Engineer: Let's start with the surface that the binder covers. The target is a DUF3471 domain-containing protein from an Acidobacteriota bacterium. The covered face is a greasy patch across several strands, edged by loops with polar and positively charged residues, and a lone acidic residue sits on a nearby helix. The binder is a helical minibinder. These are the starting sequences.

Target: MSGFHQLRDFRYRLTVDTAVISTLNGKPRVVTIPAKSTITILDGPFNGARLVEIFWEGKTLMMFTADLKAHAELVDRKKMGISD
Starting binder: SEELIRALRDMVRFLERVRRTDPAVVRRIKRRLRRLRRLAREAGLPEVERDARYLLDFVKEVFGADGRAKSPRAAAFVVELIIYTLNKNIRRLQ

Here is the predicted structure of the unmutated complex.
């Protein structure tokens, strides 16, 4: 049972600049996502739960699960006037 | 190709045990990626060969000529990406 496939409706804000891996066209490179950026989780975990696939600004990227757990805070979904 | 699949699996097992990426470990990673590239080419598997080539290029970029990473985080990215990519390729070939 994948615990991550239902998280696409939730947005997470990064509290620090976070390095991730782009594999665009199979060619890897390191990309830095700035603090306060919003991401979503697409898929995972991989590599014994050390990596997760995330979505940011139209890009699919690989992030350390440890960075997600340490630096991503749930951003409130659009709600119909309910908060706190 | 049984030899390629065995080489892919062996490399994943090797990398799962790596604690530090000193220059000797980096040289071993490069050597194994070059072997994977050759085996993939001989097996007629261009996507596997390309993956091995791109991974080798990434290792060279991160570790430089002296085999020392620019940061511990960059070294960890390389190792985890190789494991991820090789496991993907193993699944395709089974």
């Amino acid at each position: 049972m994948s615990g991550f496939h239902q998280l696409r409706d939730f947005r997470y804000r990064l509290t620090v600049d976070t390095a991730v891996i782009s594999t665009l066209n199979g060619k890897p490179r390191v990309v830095t996502i700035p603090a306060k950026s919003t991401i979503t989780i697409l898929d995972g975990p991989f590599n014994g739960a050390r990596l997760v696939e995330i979505f940011w600004e139209g890009k699919t990227l690989m992030m350390f699960t440890a960075d997600l757990k340490a630096h991503a805070e749930l951003v409130d979904r659009k709600k119909m006037g309910i908060s706190d | 190709s049984e030899e390629l699949i065995r080489a892919l699996r062996d490399m994943v097992r090797f990398l799962e045990r790596v604690r530090r990426t000193d220059p000797a470990v980096v040289r071993r990673i490069k050597r194994r990626l070059r072997r994977l590239r050759r085996l993939a080419r001989e097996a007629g598997l261009p996507e596997v060969e390309r993956d091995a080539r791109y991974l080798l290029d990434f290792v060279k970029e991160v570790f430089g000529a002296d085999g020392r990473a620019k940061s511990p985080r960059a070294a960890a990215f390389v190792v985890e990406l190789i494991i991820y990519t090789l496991n993907k390729n193993i699944r395709r070939l089974q």

Analyst: These are in silico predictions: structures and binding outcomes alike are computed, resting on how a model scores the interface, and nothing is measured. In the starting model, the binder's helix 4 does most of the work. Its Phe77 sits on the target's Ala19, Val20, Ile21 and Phe64, while its Glu80 reaches the target's Asn47 and Arg50. Helix 3 adds Tyr54 and Phe58, and helix 1 adds Glu16, which forms a salt bridge with the target's Arg50.

Engineer: The first trial is F58M, on helix 3. In the parent sequence, Phe58 lies against the target's Pro28 and Val30. Is F58M likely to strengthen binding?

Analyst: No, the prediction is that it weakens it. The model settles on no pose it trusts for Met58, so there are no new contacts to read. One plausible reason is the loss of the aromatic ring beside Pro28 and Val30. The parent sequence stays as it was.

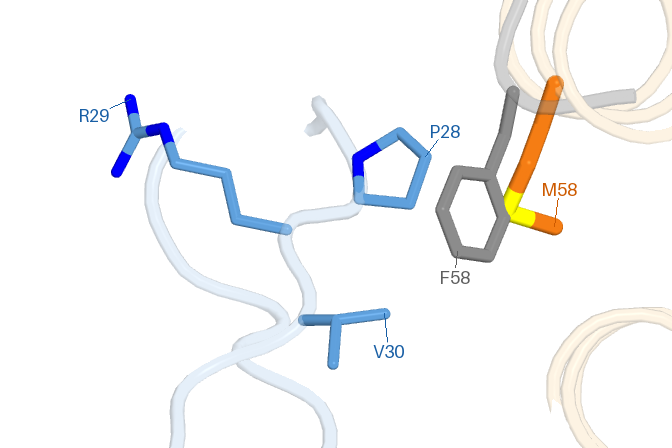
F58M in close-up, with the old side chain in gray, the new one in orange and the target's Pro28, Arg29 and Val30 in blue. Each close-up shows one of several predicted models, with close polar atoms joined by dashes; the text follows the consensus of the predictions, so the two can differ.

Engineer: The next trial pairs two neighbours on helix 4, E80G and L81I. Glu80 hydrogen-bonds to the target's Asn47 through both backbone and side chain, forms a salt bridge with Arg50, and touches Arg50, Leu51 and Phe64. Leu81 covers the target's Ile21, Thr23 and Pro28. Is the double variant a poorer binder of the target than the parent sequence?

Analyst: Yes, a much poorer binder, as predicted. Again the model offers no reliable pose, so neither new residue has contacts to report. Glycine has no side chain with which to replace glutamate's charge, which may matter, but this trial can't divide the blame between the two mutations. Neither is kept.

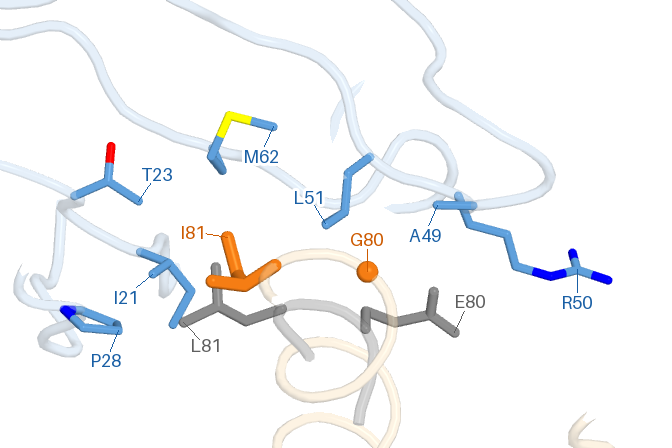
E80G and L81I in close-up, with the target's Ile21, Thr23, Pro28, Ala49, Arg50, Leu51 and Met62.

Engineer: Back to helix 3 for F58V. The parent still has Phe58 against the target's Pro28 and Val30. Is complex formation with the target favoured or disfavoured by F58V?

Analyst: Disfavoured, according to the prediction. No trustworthy pose emerges for Val58. Valine is greasy but small and not aromatic, so it probably can't stand in for phenylalanine here. The parent sequence is unchanged.

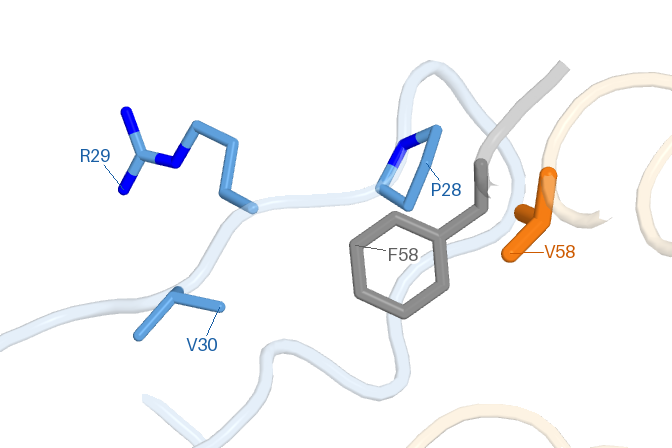
F58V in close-up, with the target's Pro28, Arg29 and Val30.

Engineer: Now L8M, on helix 1. Leu8 has no steady contact with the target. Is L8M harmful or helpful?

Analyst: Helpful, apparently; the predicted binding is better. Met8 has no steady target contact either, so the contacts don't explain the gain. L8M is carried forward into the parent sequence.

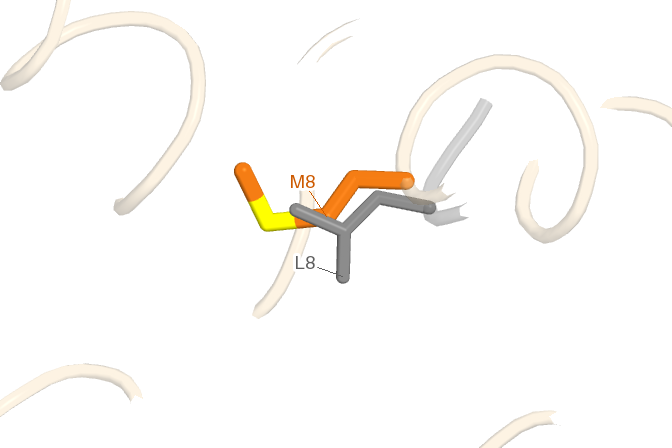
L8M in close-up, where no target residue is close enough to be drawn.

Engineer: With Met8 in place, this trial combines A76G and F77M on helix 4. Ala76 touches the target's Phe64. Phe77 covers Ala19, Val20, Ile21, Val30 and Phe64. Would the variant bind the target better or worse than the parent sequence?

Analyst: Neither; about the same, by prediction. Met77 keeps all five of Phe77's contacts, while Gly76 has only a faint touch on Phe64. Elsewhere the binder's Phe58 gains Arg29 and its Leu81 loses Thr23. Methionine is also large and greasy, which may be why the patch stays covered. The pair is not adopted.

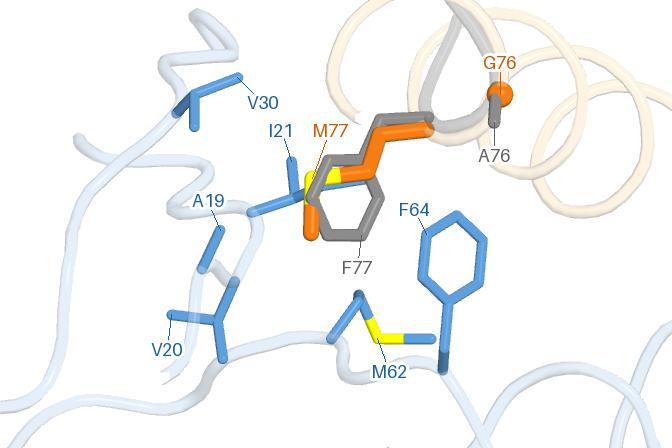
A76G and F77M in close-up, with the target's Ala19, Val20, Ile21, Val30, Met62 and Phe64.

Engineer: The next trial joins Y54N on helix 3 to E80D on helix 4. Tyr54 rests against the target's Gly26 and Lys27. Glu80 has its hydrogen bonds to Asn47, its salt bridge with Arg50, and its contacts with Arg50, Leu51 and Phe64. Where does this variant stand relative to the parent sequence in terms of binding the target?

Analyst: Level with it, on the model's reckoning. The side chain of Asn54 hydrogen-bonds to the backbone of Gly26 and touches that residue, but Lys27 is lost. Asp80 keeps the bonds to Asn47 and Arg50 but no longer reaches Phe64, probably because its side chain is shorter. Phe58 gains Ile21, while the salt bridge between the binder's Arg73 and the target's Asp67 disappears, as do Leu81's contact with Thr23 and Tyr84's with Leu51. Any gain and loss may be cancelling out, but the pair can't show that. Neither mutation is kept.

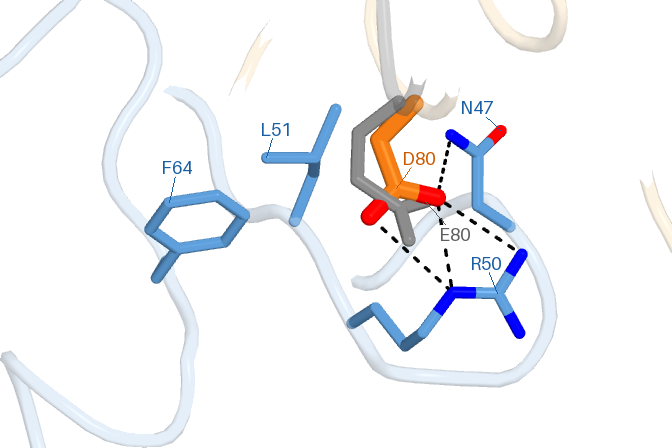
E80D in close-up, with the target's Asn47, Arg50, Leu51 and Phe64.

Engineer: I83F is next, on helix 4. Ile83 sits against the target's Asn47. Is I83F likely to strengthen binding?

Analyst: No, it probably weakens it, and the predicted drop is large. The model has no dependable pose for Phe83. The larger aromatic side chain may simply be too big for this spot beside Asn47. The parent sequence keeps Ile83.

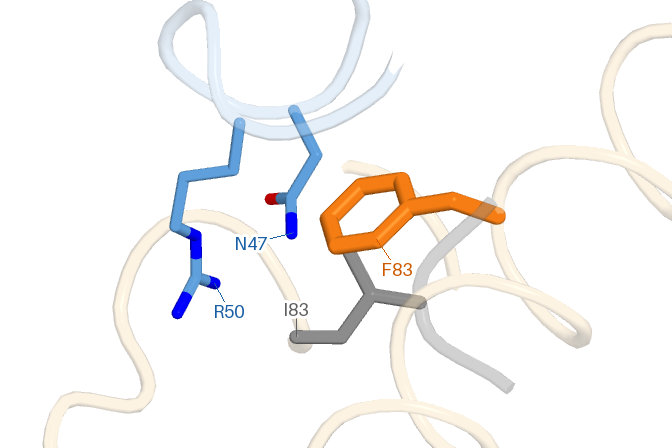
I83F in close-up, with the target's Asn47 and Arg50.

Engineer: This trial tests Y54N alone, with Glu80 left intact. Tyr54 touches the target's Gly26 and Lys27. Is the Y54N variant a poorer binder of the target than the parent sequence?

Analyst: No, it is predicted to be a better binder. Asn54 again uses its side chain to hydrogen-bond to the backbone of Gly26, and it still touches that glycine. A small polar side chain plausibly suits this exposed loop backbone better than a bulky ring. Against the same parent, adding E80D brought the result back to level, so shortening Glu80 probably has a cost. Y54N is carried forward.

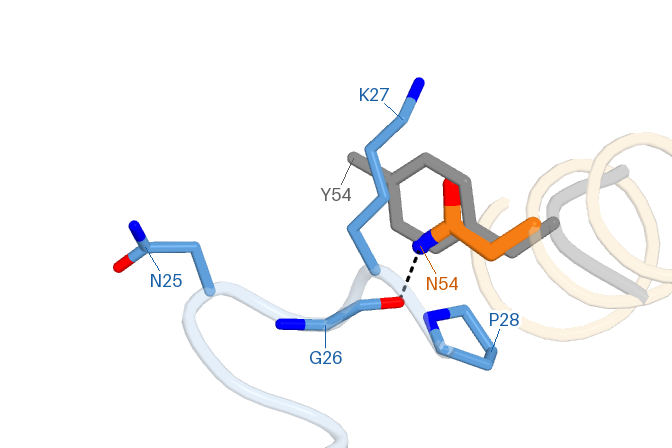
Y54N in close-up, with the target's Asn25, Gly26, Lys27 and Pro28.

Engineer: With Met8 and Asn54 in the parent, the mutation is L81Y on helix 4. Leu81 touches the target's Ile21, Thr23 and Pro28. Is complex formation with the target favoured or disfavoured by L81Y?

Analyst: Favoured, in the model's view. Tyr81 keeps all three contacts and adds Met62. Its greater size may help by covering more of the greasy surface, though the extra contact alone doesn't prove that. L81Y joins the parent sequence.

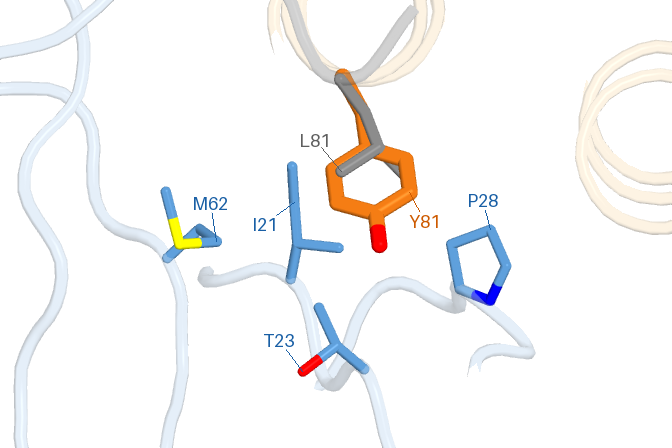
L81Y in close-up, with the target's Ile21, Thr23, Pro28 and Met62.

Engineer: Now F58Y and Y81I together. Phe58 contacts the target's Pro28, Arg29 and Val30, and Tyr81 contacts Ile21, Thr23, Pro28 and Met62. Is the pair harmful or helpful?

Analyst: Neither, apparently; predicted binding is about the same. Tyr58 touches Ile21 and Pro28 but loses Arg29 and Val30. Ile81 loses only Met62. Elsewhere the binder's Arg73 gains Ala19 and its Phe77 loses Val30. Both new side chains still cover part of the greasy surface, which may explain the even result, but their separate effects are unknown. The parent sequence keeps Phe58 and Tyr81.

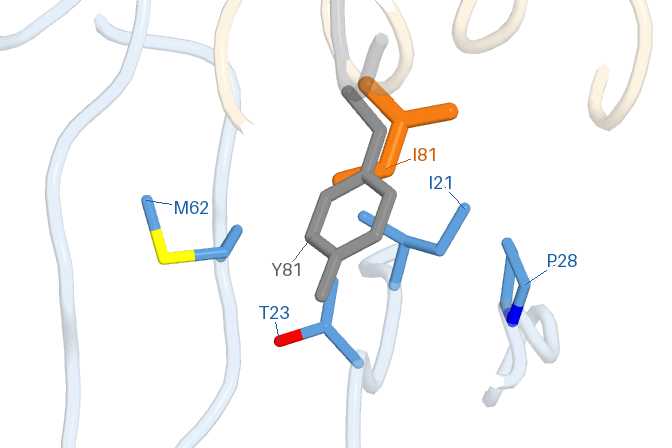
Y81I in close-up, with the target's Ile21, Thr23, Pro28 and Met62.

Engineer: Next is E80L by itself. Glu80 still has its two kinds of hydrogen bond to the target's Asn47, its salt bridge with Arg50, and its contacts with Arg50, Leu51 and Phe64. Would the E80L variant bind the target better or worse than the parent sequence?

Analyst: Far worse, the model predicts. Leu80 keeps the backbone hydrogen bond to Asn47 and touches Arg50, Leu51 and Phe64 as before. What goes is the side chain's hydrogen bond and the salt bridge. The likely reason is that leucine has no charge to offer Arg50 and no polar group for Asn47. Glu80 stays.

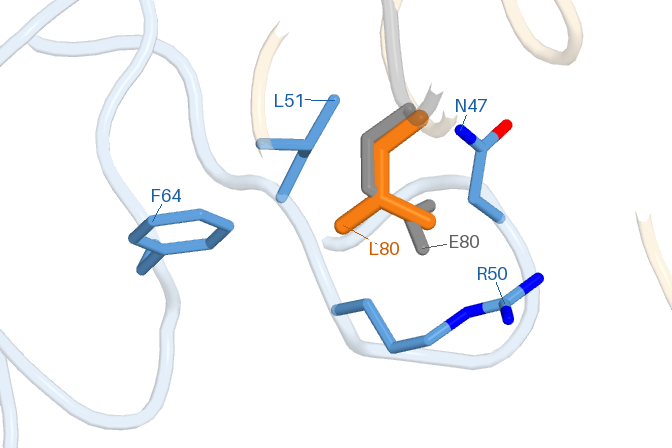
E80L in close-up, with the target's Asn47, Arg50, Leu51 and Phe64.

Engineer: This trial combines E16D on helix 1 with F58Y on helix 3. Glu16 forms a salt bridge with the target's Arg50, and Phe58 touches Pro28, Arg29 and Val30. Where does the variant stand relative to the parent sequence in terms of binding the target?

Analyst: Far behind it, by prediction. Asp16 still forms the salt bridge, while Tyr58 keeps only Pro28. The lost contacts at position 58 may contribute, yet F58Y came through level when paired with Y81I. The contacts don't fully explain so large a drop, and the two mutations aren't separated. Neither is kept.

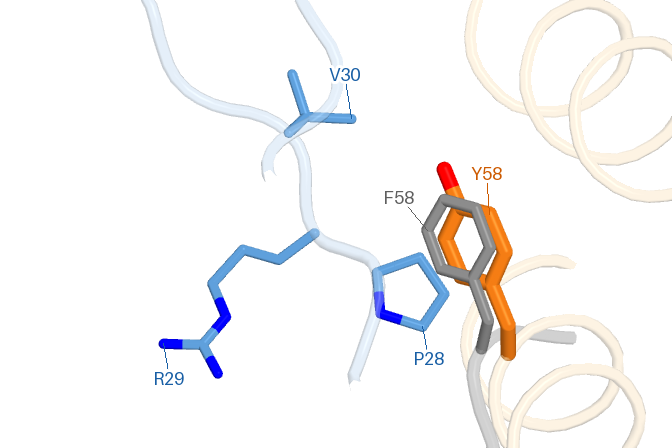
F58Y in close-up, with the target's Pro28, Arg29 and Val30.

Engineer: Y84F, near the end of helix 4's contact region, removes one hydroxyl group. Tyr84 lies against the target's Phe46, Leu51 and Met62. Is Y84F likely to strengthen binding?

Analyst: No, it is probably neutral. Phe84 keeps all three contacts, and its backbone now hydrogen-bonds to Asn47. The aromatic ring probably matters more here than the hydroxyl. The parent sequence keeps Tyr84.

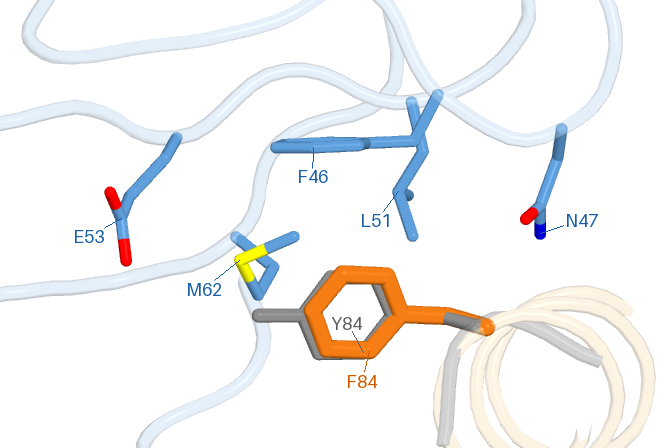
Y84F in close-up, with the target's Phe46, Asn47, Leu51, Glu53 and Met62.

Engineer: A76K puts a long, charged side chain where a small one was. Ala76 touches the target's Phe64. Is the A76K variant a poorer binder of the target than the parent sequence?

Analyst: No, the model has it as an equivalent binder. Lys76 still touches Phe64, perhaps through the greasy part of its chain, and it makes no other listed contact. The mutation isn't adopted.

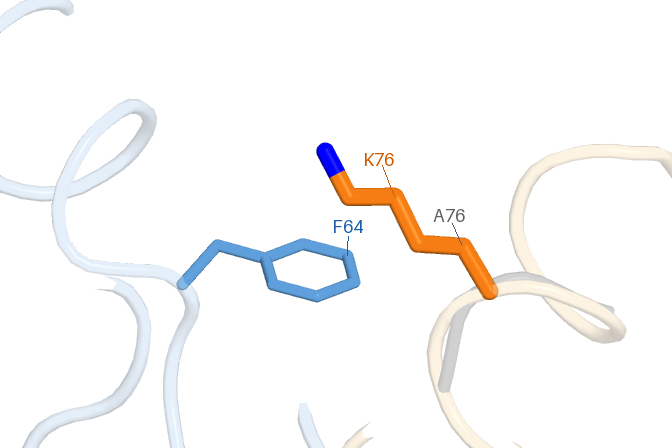
A76K in close-up, with the target's Phe64.

Engineer: R73M, also on helix 4, removes a charge. Arg73 forms a salt bridge with the target's Asp67. Is complex formation with the target favoured or disfavoured by R73M?

Analyst: Neither; formation is predicted to be unaffected. Met73 gives up the salt bridge and touches Ala19 instead. That greasy contact may make up for the lost charge pairing, which doesn't look essential here. Arg73 remains in the parent.

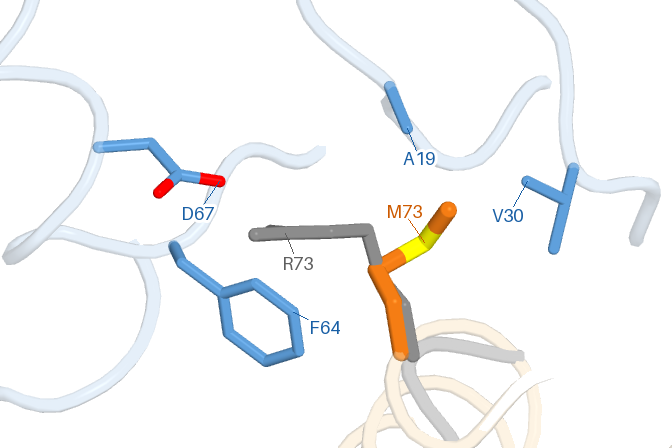
R73M in close-up, with the target's Ala19, Val30, Phe64 and Asp67.

Engineer: Now Y81T. Tyr81 touches the target's Ile21, Thr23, Pro28 and Met62. Is Y81T harmful or helpful?

Analyst: Neither, apparently, as the predicted binding is about the same. Thr81 touches only Pro28, and the binder's Ala76 loses Phe64. So many contacts go at so little cost that the contacts don't explain the result, and it weakens the case that Tyr81 helped through Met62. Tyr81 stays.

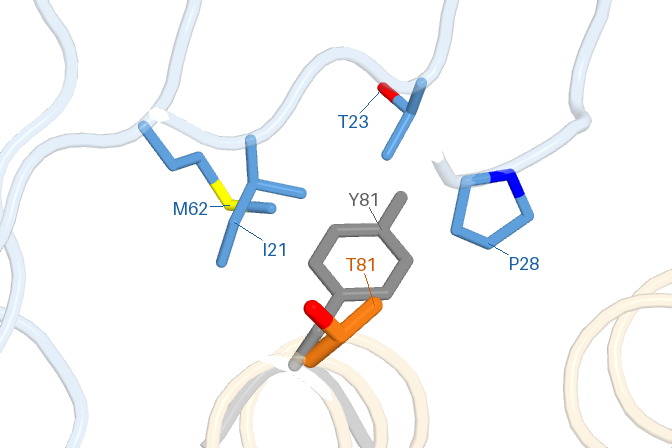
Y81T in close-up, with the target's Ile21, Thr23, Pro28 and Met62.

Engineer: This trial pairs R73K with F77L. Arg73 has its salt bridge with the target's Asp67, and Phe77 covers Ala19, Val20, Ile21, Val30 and Phe64. Would the variant bind the target better or worse than the parent sequence?

Analyst: Better than the parent, on prediction. Lys73 keeps the salt bridge and adds a contact with Phe64. Leu77 keeps all five of Phe77's contacts. Charge and greasy cover are both preserved, which fits the result, but the gain can't be assigned to either mutation. Both are carried forward.

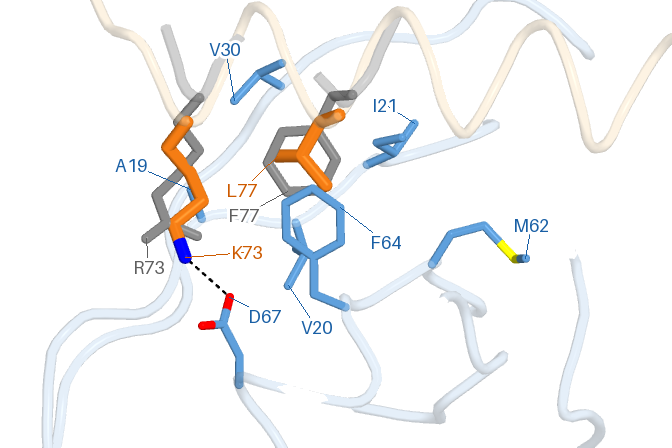
R73K and F77L in close-up, with the target's Ala19, Val20, Ile21, Val30, Met62, Phe64 and Asp67.

Engineer: E80K reverses the charge at position 80. Glu80 has its hydrogen bonds to the target's Asn47, its salt bridge with Arg50, and its contacts with Arg50, Leu51 and Phe64. Where does the E80K variant stand relative to the parent sequence in terms of binding the target?

Analyst: Far behind it, the model predicts. Lys80 touches Phe64 and forms a salt bridge with Asp67, but every listed bond to Asn47 and Arg50 is gone. The binder's Glu16 loses Arg50 too. Lys73 loses Phe64 and Asp67, and its side chain hydrogen-bonds to the backbone of the target's Asp17 instead, while Tyr84 gains Asn47. A positive charge is probably unwelcome so close to Arg50. The parent sequence keeps Glu80.

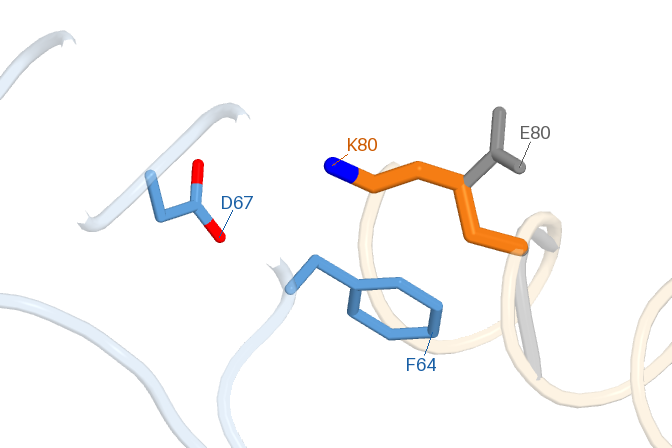
E80K in close-up, with the old binder laid onto the new pose and the target's Phe64 and Asp67 drawn.

Engineer: Which sequence stands as the overall best?

Analyst: The parent sequence that came out of the R73K and F77L trial. It carries L8M, Y54N, R73K, F77L and L81Y, and it is predicted to bind far better than the starting design.

Final binder: SEELIRAMRDMVRFLERVRRTDPAVVRRIKRRLRRLRRLAREAGLPEVERDARNLLDFVKEVFGADGRAKSPKAAALVVEYIIYTLNKNIRRLQ

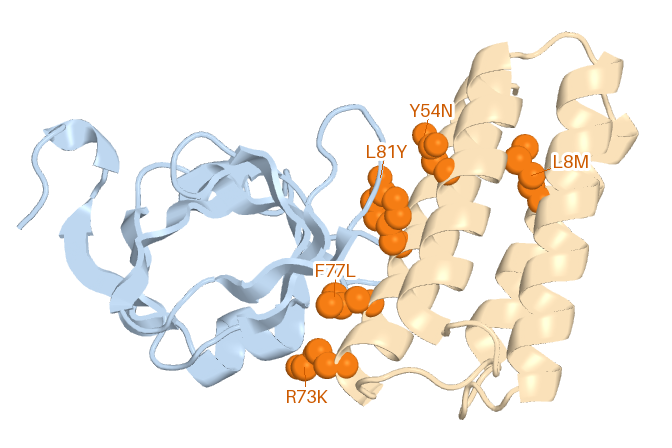
The whole final complex, with the target in pale blue, the binder in pale orange and the side chains that differ from the start as orange spheres.

Engineer: So what does this target want from a binder?

Analyst: Above all, the predictions favor a glutamate at position 80, facing the target's Asn47 and Arg50. Leucine and lysine there each cost a great deal on their own. Glycine fell just as hard alongside L81I, and aspartate seemed to cancel the gain from Y54N. Glu16 also pairs with Arg50, though its only replacement, aspartate, was tried together with F58Y.

The greasy strand patch wants a large greasy side chain at position 77. Leucine, methionine and phenylalanine all cover it, and leucine's gain is shared with R73K. Position 58 favors phenylalanine over methionine or valine, while tyrosine is unresolved because it was only tried in pairs. Position 84 accepts either tyrosine or phenylalanine.

At position 54, a small polar asparagine suits the backbone of Gly26 better than tyrosine does. Position 83 favors isoleucine and should not be filled with phenylalanine. Position 73 can hold a positive charge facing Asp67, but methionine does about as well as arginine. Position 76 tolerates alanine or lysine. Tyrosine improves on leucine at position 81, yet threonine matches it, so that site seems forgiving. The benefit of Met8, away from the interface, remains unexplained.

What to avoid, then, is losing or reversing the negative charge at position 80, giving up the aromatic ring at 58, or crowding position 83.